Designing a nanobody against a Spongiactinospora anti-sigma factor antagonist

The site on this target, an anti-sigma factor antagonist from Spongiactinospora, is a largely helical surface where hydrophobic side chains lie among polar and charged ones, including several arginines. A binder has to cover the oily parts, fit their shape, and avoid cutting charged groups off from water without a partner. Here the binder is a nanobody of 120 residues. Every structure and binding effect described is computed, and none is measured.

Target sequence: MDDDTLTIATATRHGVLVVRPAGRLVWNTAGIWHSWLETLPQDRLDGPVLIDLAELAFLDATGVSCLINAHRHLRRPGAAVAFARPGARVTRWLQVTGLLALLPVFDTTEAALRSLLRPMVTP

Starting nanobody sequence: QVQLQESGGGLVQPGGSLRLSCAASGLTSSMNAMSWYRQAPGKERELVATTINPGGVTQYADSVKGRFTISRDNAKNTVSLQMNSLKPEDTAVYYCNLVIFDGDVTEQYWGQGTQVTVSS

Modelled complex:
């Protein structure tokens, strides 16, 4: 019996969409994530996004791909994407795959928000 | 038992190309990441490129983006790194890395490394 669950909460803070997955982001919950992501791009692709990982207990290879694809899908000129507050297990996964160095991951929401709220000036 | 076999290193002039290959024998898991790292003398090992299964998602270090391409043959469990427009700063030992996800446990494997030297 699989007990894997994933829920996704959203909020807006200072013009930043904060997305907070909770539970396990894995092969058999990825559909929940994909469905949420498809709904979101229709309405809210014009601003920065913070993916807050504090309540994410676990991810497998599918889960990591979900996060990479979200970063790629949601990032646009003038609208950055960042990740914050990975727990120890998630951090280790990102470390062993090398992705901690390649994705914009921050220890705190404050640092992530500071990065996302940098002025975007087009000459 | 998983074993990694690397090939393709060598000496090349600046501006040249090389293709590295890494075959993972004994790999039965479909949930894994295959990556290339490099380590230059006096520097720490750094990630160059990674590819994640399932999905085939790739990521690259900024220093190689646009010049290097990681690709994967899932039928042969082989990952390749095409390196174009090589520069002297690309000189390093290149290592194949495999991470397997098995429930809550991760297993990590490294190749022995292959030397890439970019020099006139």
């Amino acid at each position: 019996m699989d007990d894997d669950t994933l829920t996704i909460a959203t909020a807006t803070r200072h013009g930043v969409l904060v997305v907070r997955p909770a539970g396990r982001l894995v092969w058999n919950t990825a559909g929940i994530w994909h469905s949420w992501l498809e709904t979101l791009p229709q309405d809210r692709l014009d601003g920065p996004v913070l993916i807050d990982l504090a309540e994410l207990a676990f991810l497998d290879a599918t889960g990591v791909s979900c996060l990479i694809n979200a970063h790629r899908h949601l990032r646009r000129p003038g609208a950055a994407v960042a990740f914050a507050r990975p727990g120890a297990r998630v951090t280790r996964w990102l470390q062993v795959t090398g992705l901690l160095a390649l994705l914009p991951v921050f220890d705190t929401t404050e640092a992530a928000l500071r990065s996302l709220l940098r002025p975007m000036v087009t000459p | 038992q998983v074993q990694l076999q690397e090939s393709g290193g060598g000496l090349v002039q600046p501006g040249g190309s090389l293709r590295l290959s890494c075959a993972a024998s004994g790999l039965t898991s479909s949930m894994n990441a295959m990556s290339w790292y490099r380590q230059a003398p006096g520097k720490e090992r750094e990630l160059v490129a990674t590819t994640i299964n399932p999905g085939g998602v790739t990521q690259y270090a900024d220093s190689v983006k646009g010049r290097f391409t990681i690709s994967r043959d899932n039928a042969k469990n082989t990952v390749s790194l095409q390196m174009n427009s090589l520069k002297p700063e690309d000189t390093a030992v290149y290592y194949c890395n495999l991470v397997i996800f098995d429930g809550d446990v991760t297993e990590q494997y490294w190749g022995q490394g292959t030397q890439v030297t970019v020099s006139s």

Residues are numbered sequentially along each chain, without an antibody numbering scheme. Each mutant carries a substitution in the nanobody and is compared with the best design so far, from which it is made.

Q: The binder's Asp104, in CDR3, forms a salt bridge with the target's Arg89. Is the D104F mutant predicted to bind better or worse than the starting design?

A: Worse, and the model cannot place it on the target with confidence. Phenylalanine has no charge to offer arginine, so losing the salt bridge is a likely cause. Asp104 stays.

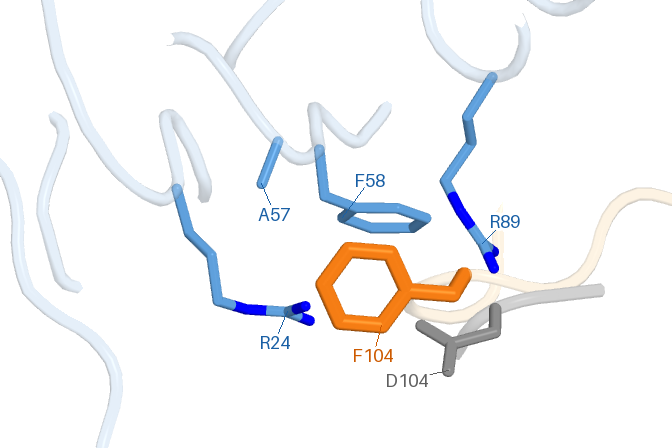
D104F laid onto the earlier design's pose near the target's Arg24, Phe58 and Arg89, with the old side chain gray, the new one orange and target residues blue. Throughout, dashed lines are the polar contacts of just the one model drawn; the text follows the consensus of the predictions, so the two can differ.

Q: In CDR2, the backbone of Pro54 hydrogen-bonds to the target's Ser65. Is the P54I mutant expected to hold on as well as before?

A: No, its predicted hold is weaker, and no reliable arrangement of the complex emerges. Proline restricts the backbone, and it may keep this loop in the shape that presents the hydrogen bond. Pro54 is retained.

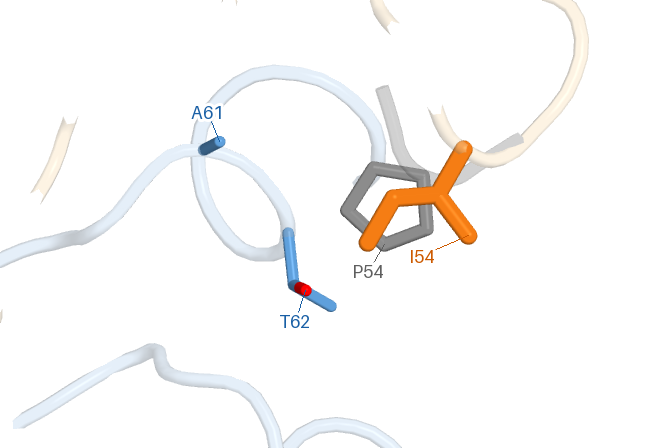
P54I overlaid on the earlier design's pose, with the target's Ala61 and Thr62.

Q: Gly103, in CDR3, has no lasting contact with the target. What does G103Y do to predicted affinity?

A: It lowers it, and the binding geometry becomes uncertain. There is no lost contact to explain this. Glycine can adopt backbone angles that other residues find difficult, so the loop may need it to turn, or there may be no room for a ring. Gly103 remains.

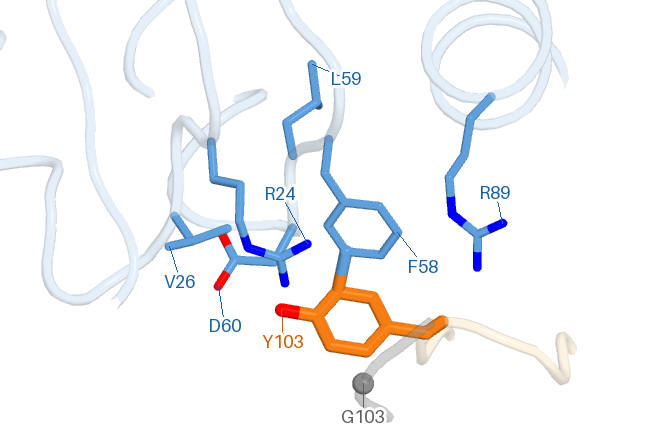
G103Y with the target's Arg24, Phe58, Asp60 and Arg89.

Q: Met31, in CDR1, rests against the target's Asp60 and Ala61. Would M31Y make a stronger or weaker binder in the model?

A: A weaker one in the model, with no trustworthy placement on the target. A broad, rigid ring may fit poorly where a slender, flexible chain lay. The substitution is dropped.

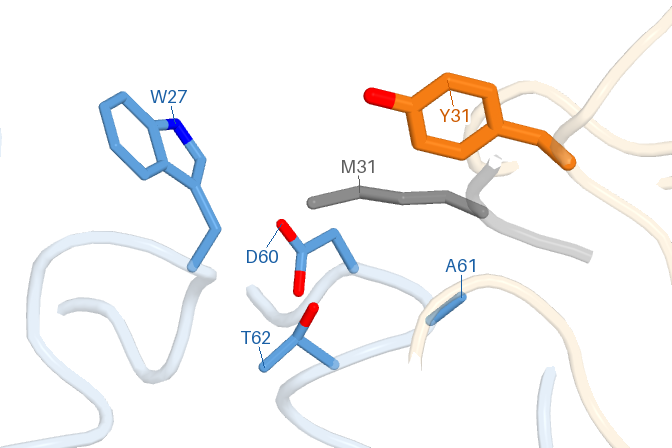
M31Y beside the target's Trp27, Asp60, Ala61 and Thr62.

Q: Val57, in CDR2, lies against Ser65 and Ile68 on a target helix. Is V57F predicted to bind better or worse?

A: Worse, and the prediction settles on no convincing complex. Both side chains are hydrophobic, which suggests that the trouble is shape: phenylalanine may hold the loop away from the helix. The starting design is still the best design so far.

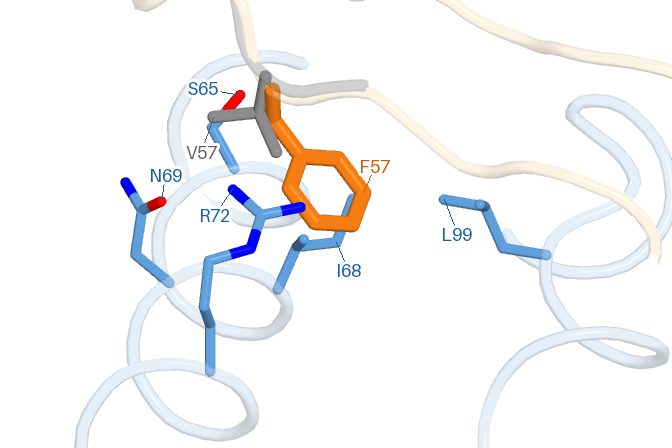
V57F superimposed on the earlier design's pose, with the target's Ser65, Ile68, Asn69 and Arg72.

Q: Gln59, in CDR2, touches the target's Ile68, Leu99 and Leu102. Does the Q59M mutant hold on as well in the prediction?

A: Yes, and it is predicted to hold on better. Met59 keeps those neighbours and also reaches the target's Leu103. Methionine is about as long as glutamine but lacks the polar amide, so it probably suits this hydrocarbon patch, which offers an amide little to bond with. Q59M is carried forward.

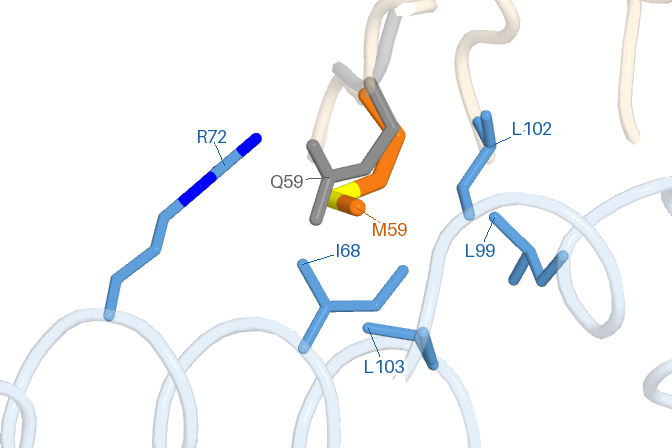
Q59M among the target's Ile68, Leu99, Leu102 and Leu103.

Q: In the Q59M design, Phe101 of CDR3 contacts the target's Ala61, Trp93 and Thr97. What is the computed effect of F101W on affinity?

A: Predicted affinity is about unchanged. Trp101 still meets Ala61 and Thr97 but trades Trp93 for Asp60, while the binder's Asp104 gains a salt bridge with the target's Arg24. The larger ring seems to rearrange the contacts without net benefit, and Phe101 stays.

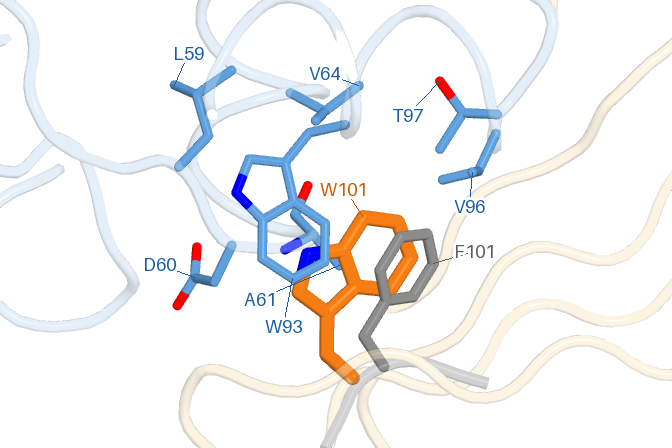
F101W with the target's Asp60, Ala61, Trp93 and Thr97.

Q: Thr50, in CDR2, only grazes the target's Thr97 and Leu99. With T50I, would the modelled binder be stronger or weaker?

A: Much stronger, as modelled. Ile50 sits firmly against Thr97. Elsewhere, the binder's Val57 now reaches the target's Asn69, and the binder's Gln108 hydrogen-bonds to the backbone of the target's Val96. Isoleucine keeps threonine's branching but is larger and has no hydroxyl, so it plausibly fills a gap and lets the whole face seat better. Q59M+T50I becomes the best design so far.

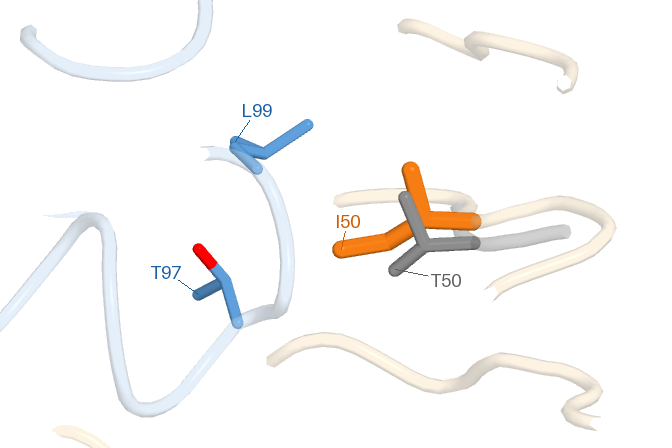
T50I next to the target's Thr97 and Leu99.

Q: The binder's Met31 still lies against the target's Asp60 and Ala61. Is M31E predicted to bind better or worse than the best design so far?

A: Better. Glu31 keeps the contact with Ala61 but brings a negative charge close to Asp60, which would normally be unfavorable, so the contacts do not explain the gain. Glutamate is unbranched like methionine and may fit where tyrosine does not, perhaps turning its charge toward water. The best design so far is now Q59M+T50I+M31E.

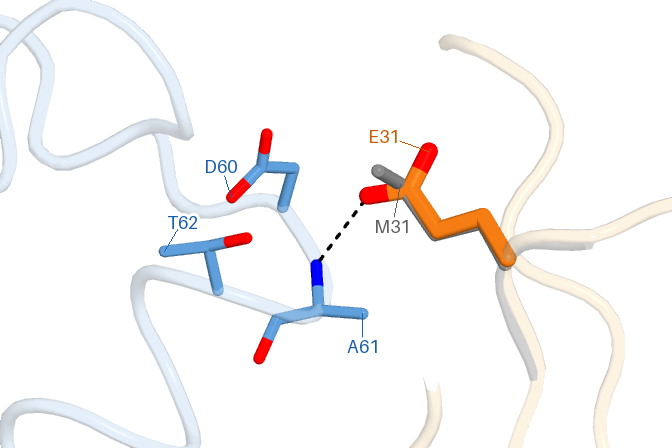
M31E near the target's Asp60, Ala61 and Thr62.

Q: Ile52, in CDR2, nestles against the target's Ala61 and Val64. Is the I52S mutant expected to keep its hold?

A: No, its predicted hold is far weaker, and the model loses confidence in where it sits. Serine is small and polar, so it probably leaves this hydrophobic spot uncovered. Ile52 is kept.

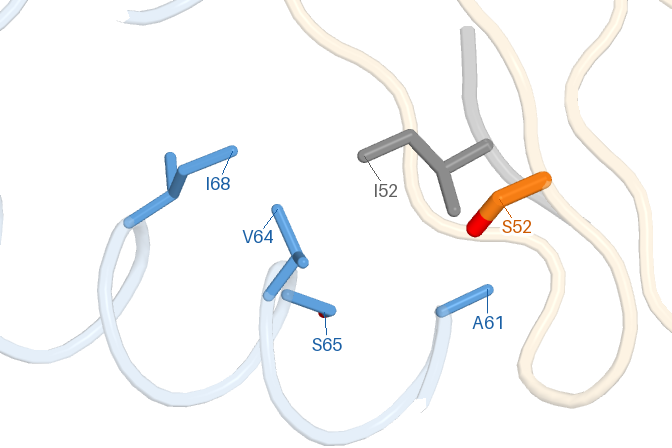
I52S facing the target's Ala61, Val64, Ser65 and Ile68.

Q: The binder's Val99, in CDR3, touches the target's Val96. How does V99M change predicted affinity?

A: It lowers it sharply. Met99 still touches Val96, but the binder's Ile52 loses the target's Val64, and the hydrogen bond from the binder's Gln108 disappears. These changes at a distance suggest that the longer side chain disturbs how the nanobody sits. Val99 stays.

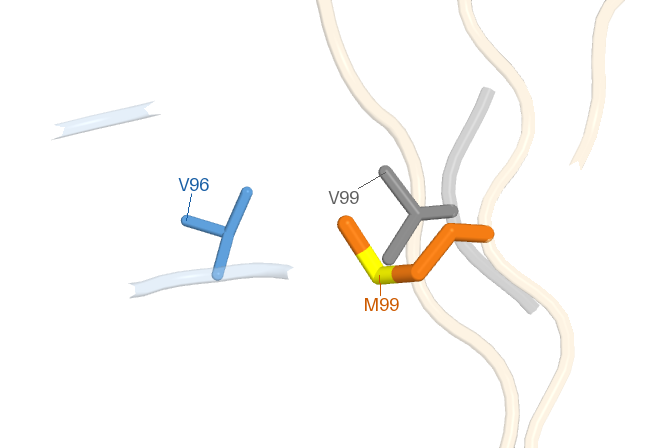
V99M against the target's Val96.

Q: V99D replaces the same binder valine, next to the target's Val96, with aspartate. Would the predicted binder be stronger or weaker?

A: Far weaker in the prediction, with no dependable binding position. Burying a carboxylate against hydrocarbon is likely to be costly. Together with V99M, this suggests that the position needs a side chain that is both nonpolar and compact, and valine remains.

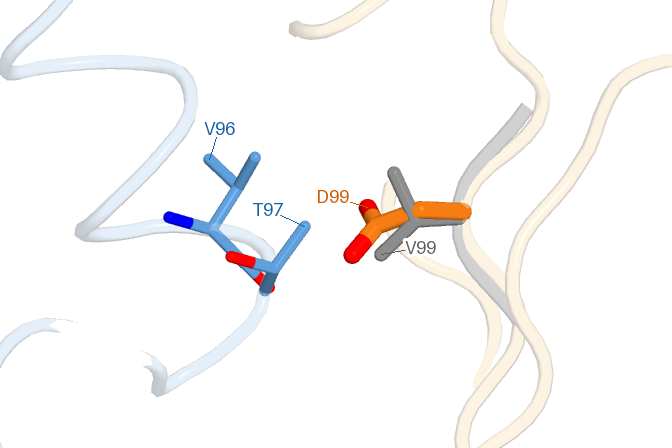
V99D laid onto the earlier design's pose, with the target's Val96 and Thr97.

Q: Thr106, in CDR3, leans on the target's Trp93. Is T106E computed to bind better or worse?

A: Neither; predicted binding is about the same. Glu106 touches the target's Arg92, Trp93 and Val96 and forms a salt bridge with Arg92, but the binder's Gln108 loses its hydrogen bond to the Val96 backbone. The changes may cancel, and a salt bridge exposed to water often adds little. Thr106 is retained.

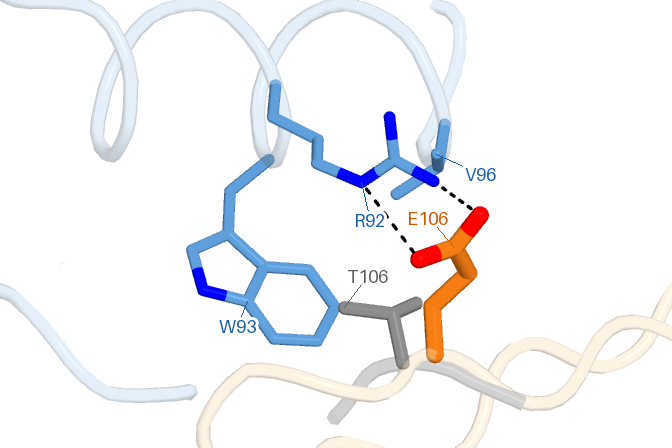
T106E with the target's Arg92, Trp93 and Val96.

Q: Thr58, in CDR2, hydrogen-bonds through its backbone to the target's Arg72. Does the T58F mutant hold on as well in the model?

A: No, it is predicted to hold on less well. The backbone bond survives, and the binder's framework residue Tyr37 gains a hydrogen bond to the backbone of the target's Thr97, so the contacts leave the decline unexplained. Threonine may support the local strand better than a large ring does. Thr58 stays.

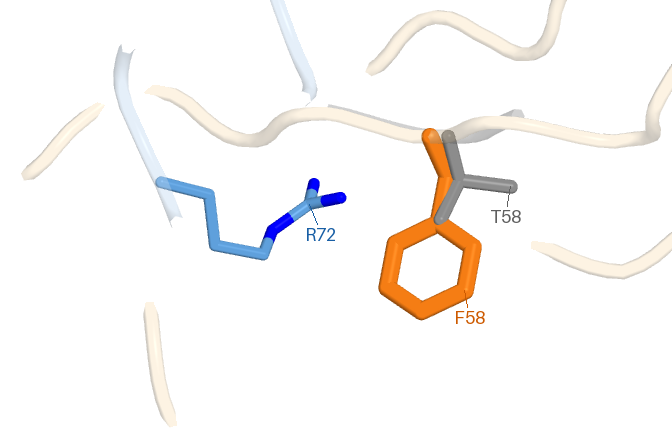
T58F beside the target's Arg72.

Q: I52V shortens the binder's Ile52, which contacts the target's Ala61 and Val64, by one carbon. What does it do to predicted affinity?

A: It leaves it about unchanged. Val52 keeps Ala61 and loses Val64, while the binder's Ile50 picks up the target's Leu99. Set beside I52S, this suggests that branched, nonpolar character matters more here than exact length. With no predicted gain, Ile52 is kept.

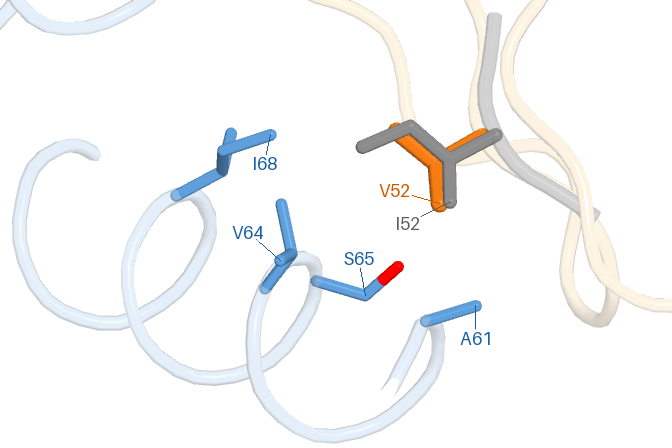
I52V with the target's Ala61, Val64, Ser65 and Ile68.

The best design overall is Q59M+T50I+M31E. It is predicted to bind far better than the starting nanobody, and its interface is modelled with confidence.

Final nanobody sequence: QVQLQESGGGLVQPGGSLRLSCAASGLTSSENAMSWYRQAPGKERELVAITINPGGVTMYADSVKGRFTISRDNAKNTVSLQMNSLKPEDTAVYYCNLVIFDGDVTEQYWGQGTQVTVSS

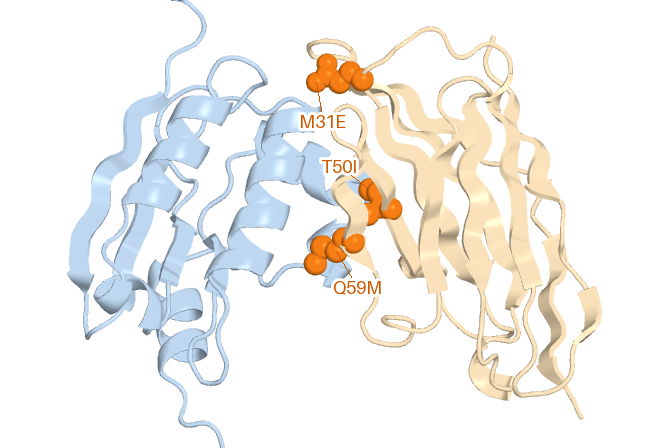
The whole final complex, with the target pale blue, the binder pale orange and the side chains that differ from the start as orange spheres.

What the predictions favor for this target is a closely fitted hydrophobic center. On the binder, that means isoleucine at 50 against the target's Thr97, methionine at 59 in the patch formed by Ile68, Leu99, Leu102 and Leu103, and isoleucine or valine at 52 against Ala61. Compact valines suit 57 and 99, and either phenylalanine or tryptophan serves at 101.

Around that center, the predictions favor keeping the binder's Asp104 for the target's Arg89, along with Pro54, Thr58 and Gly103, which may shape the backbone. Glutamate is preferred at 31 for reasons that remain unclear, while a salt bridge from 106 brings no net gain. The substitutions to avoid, as modelled, are aromatic rings at 31, 57, 58, 103 and 104, isoleucine at 54, a small polar residue at 52, and a longer or charged side chain at 99.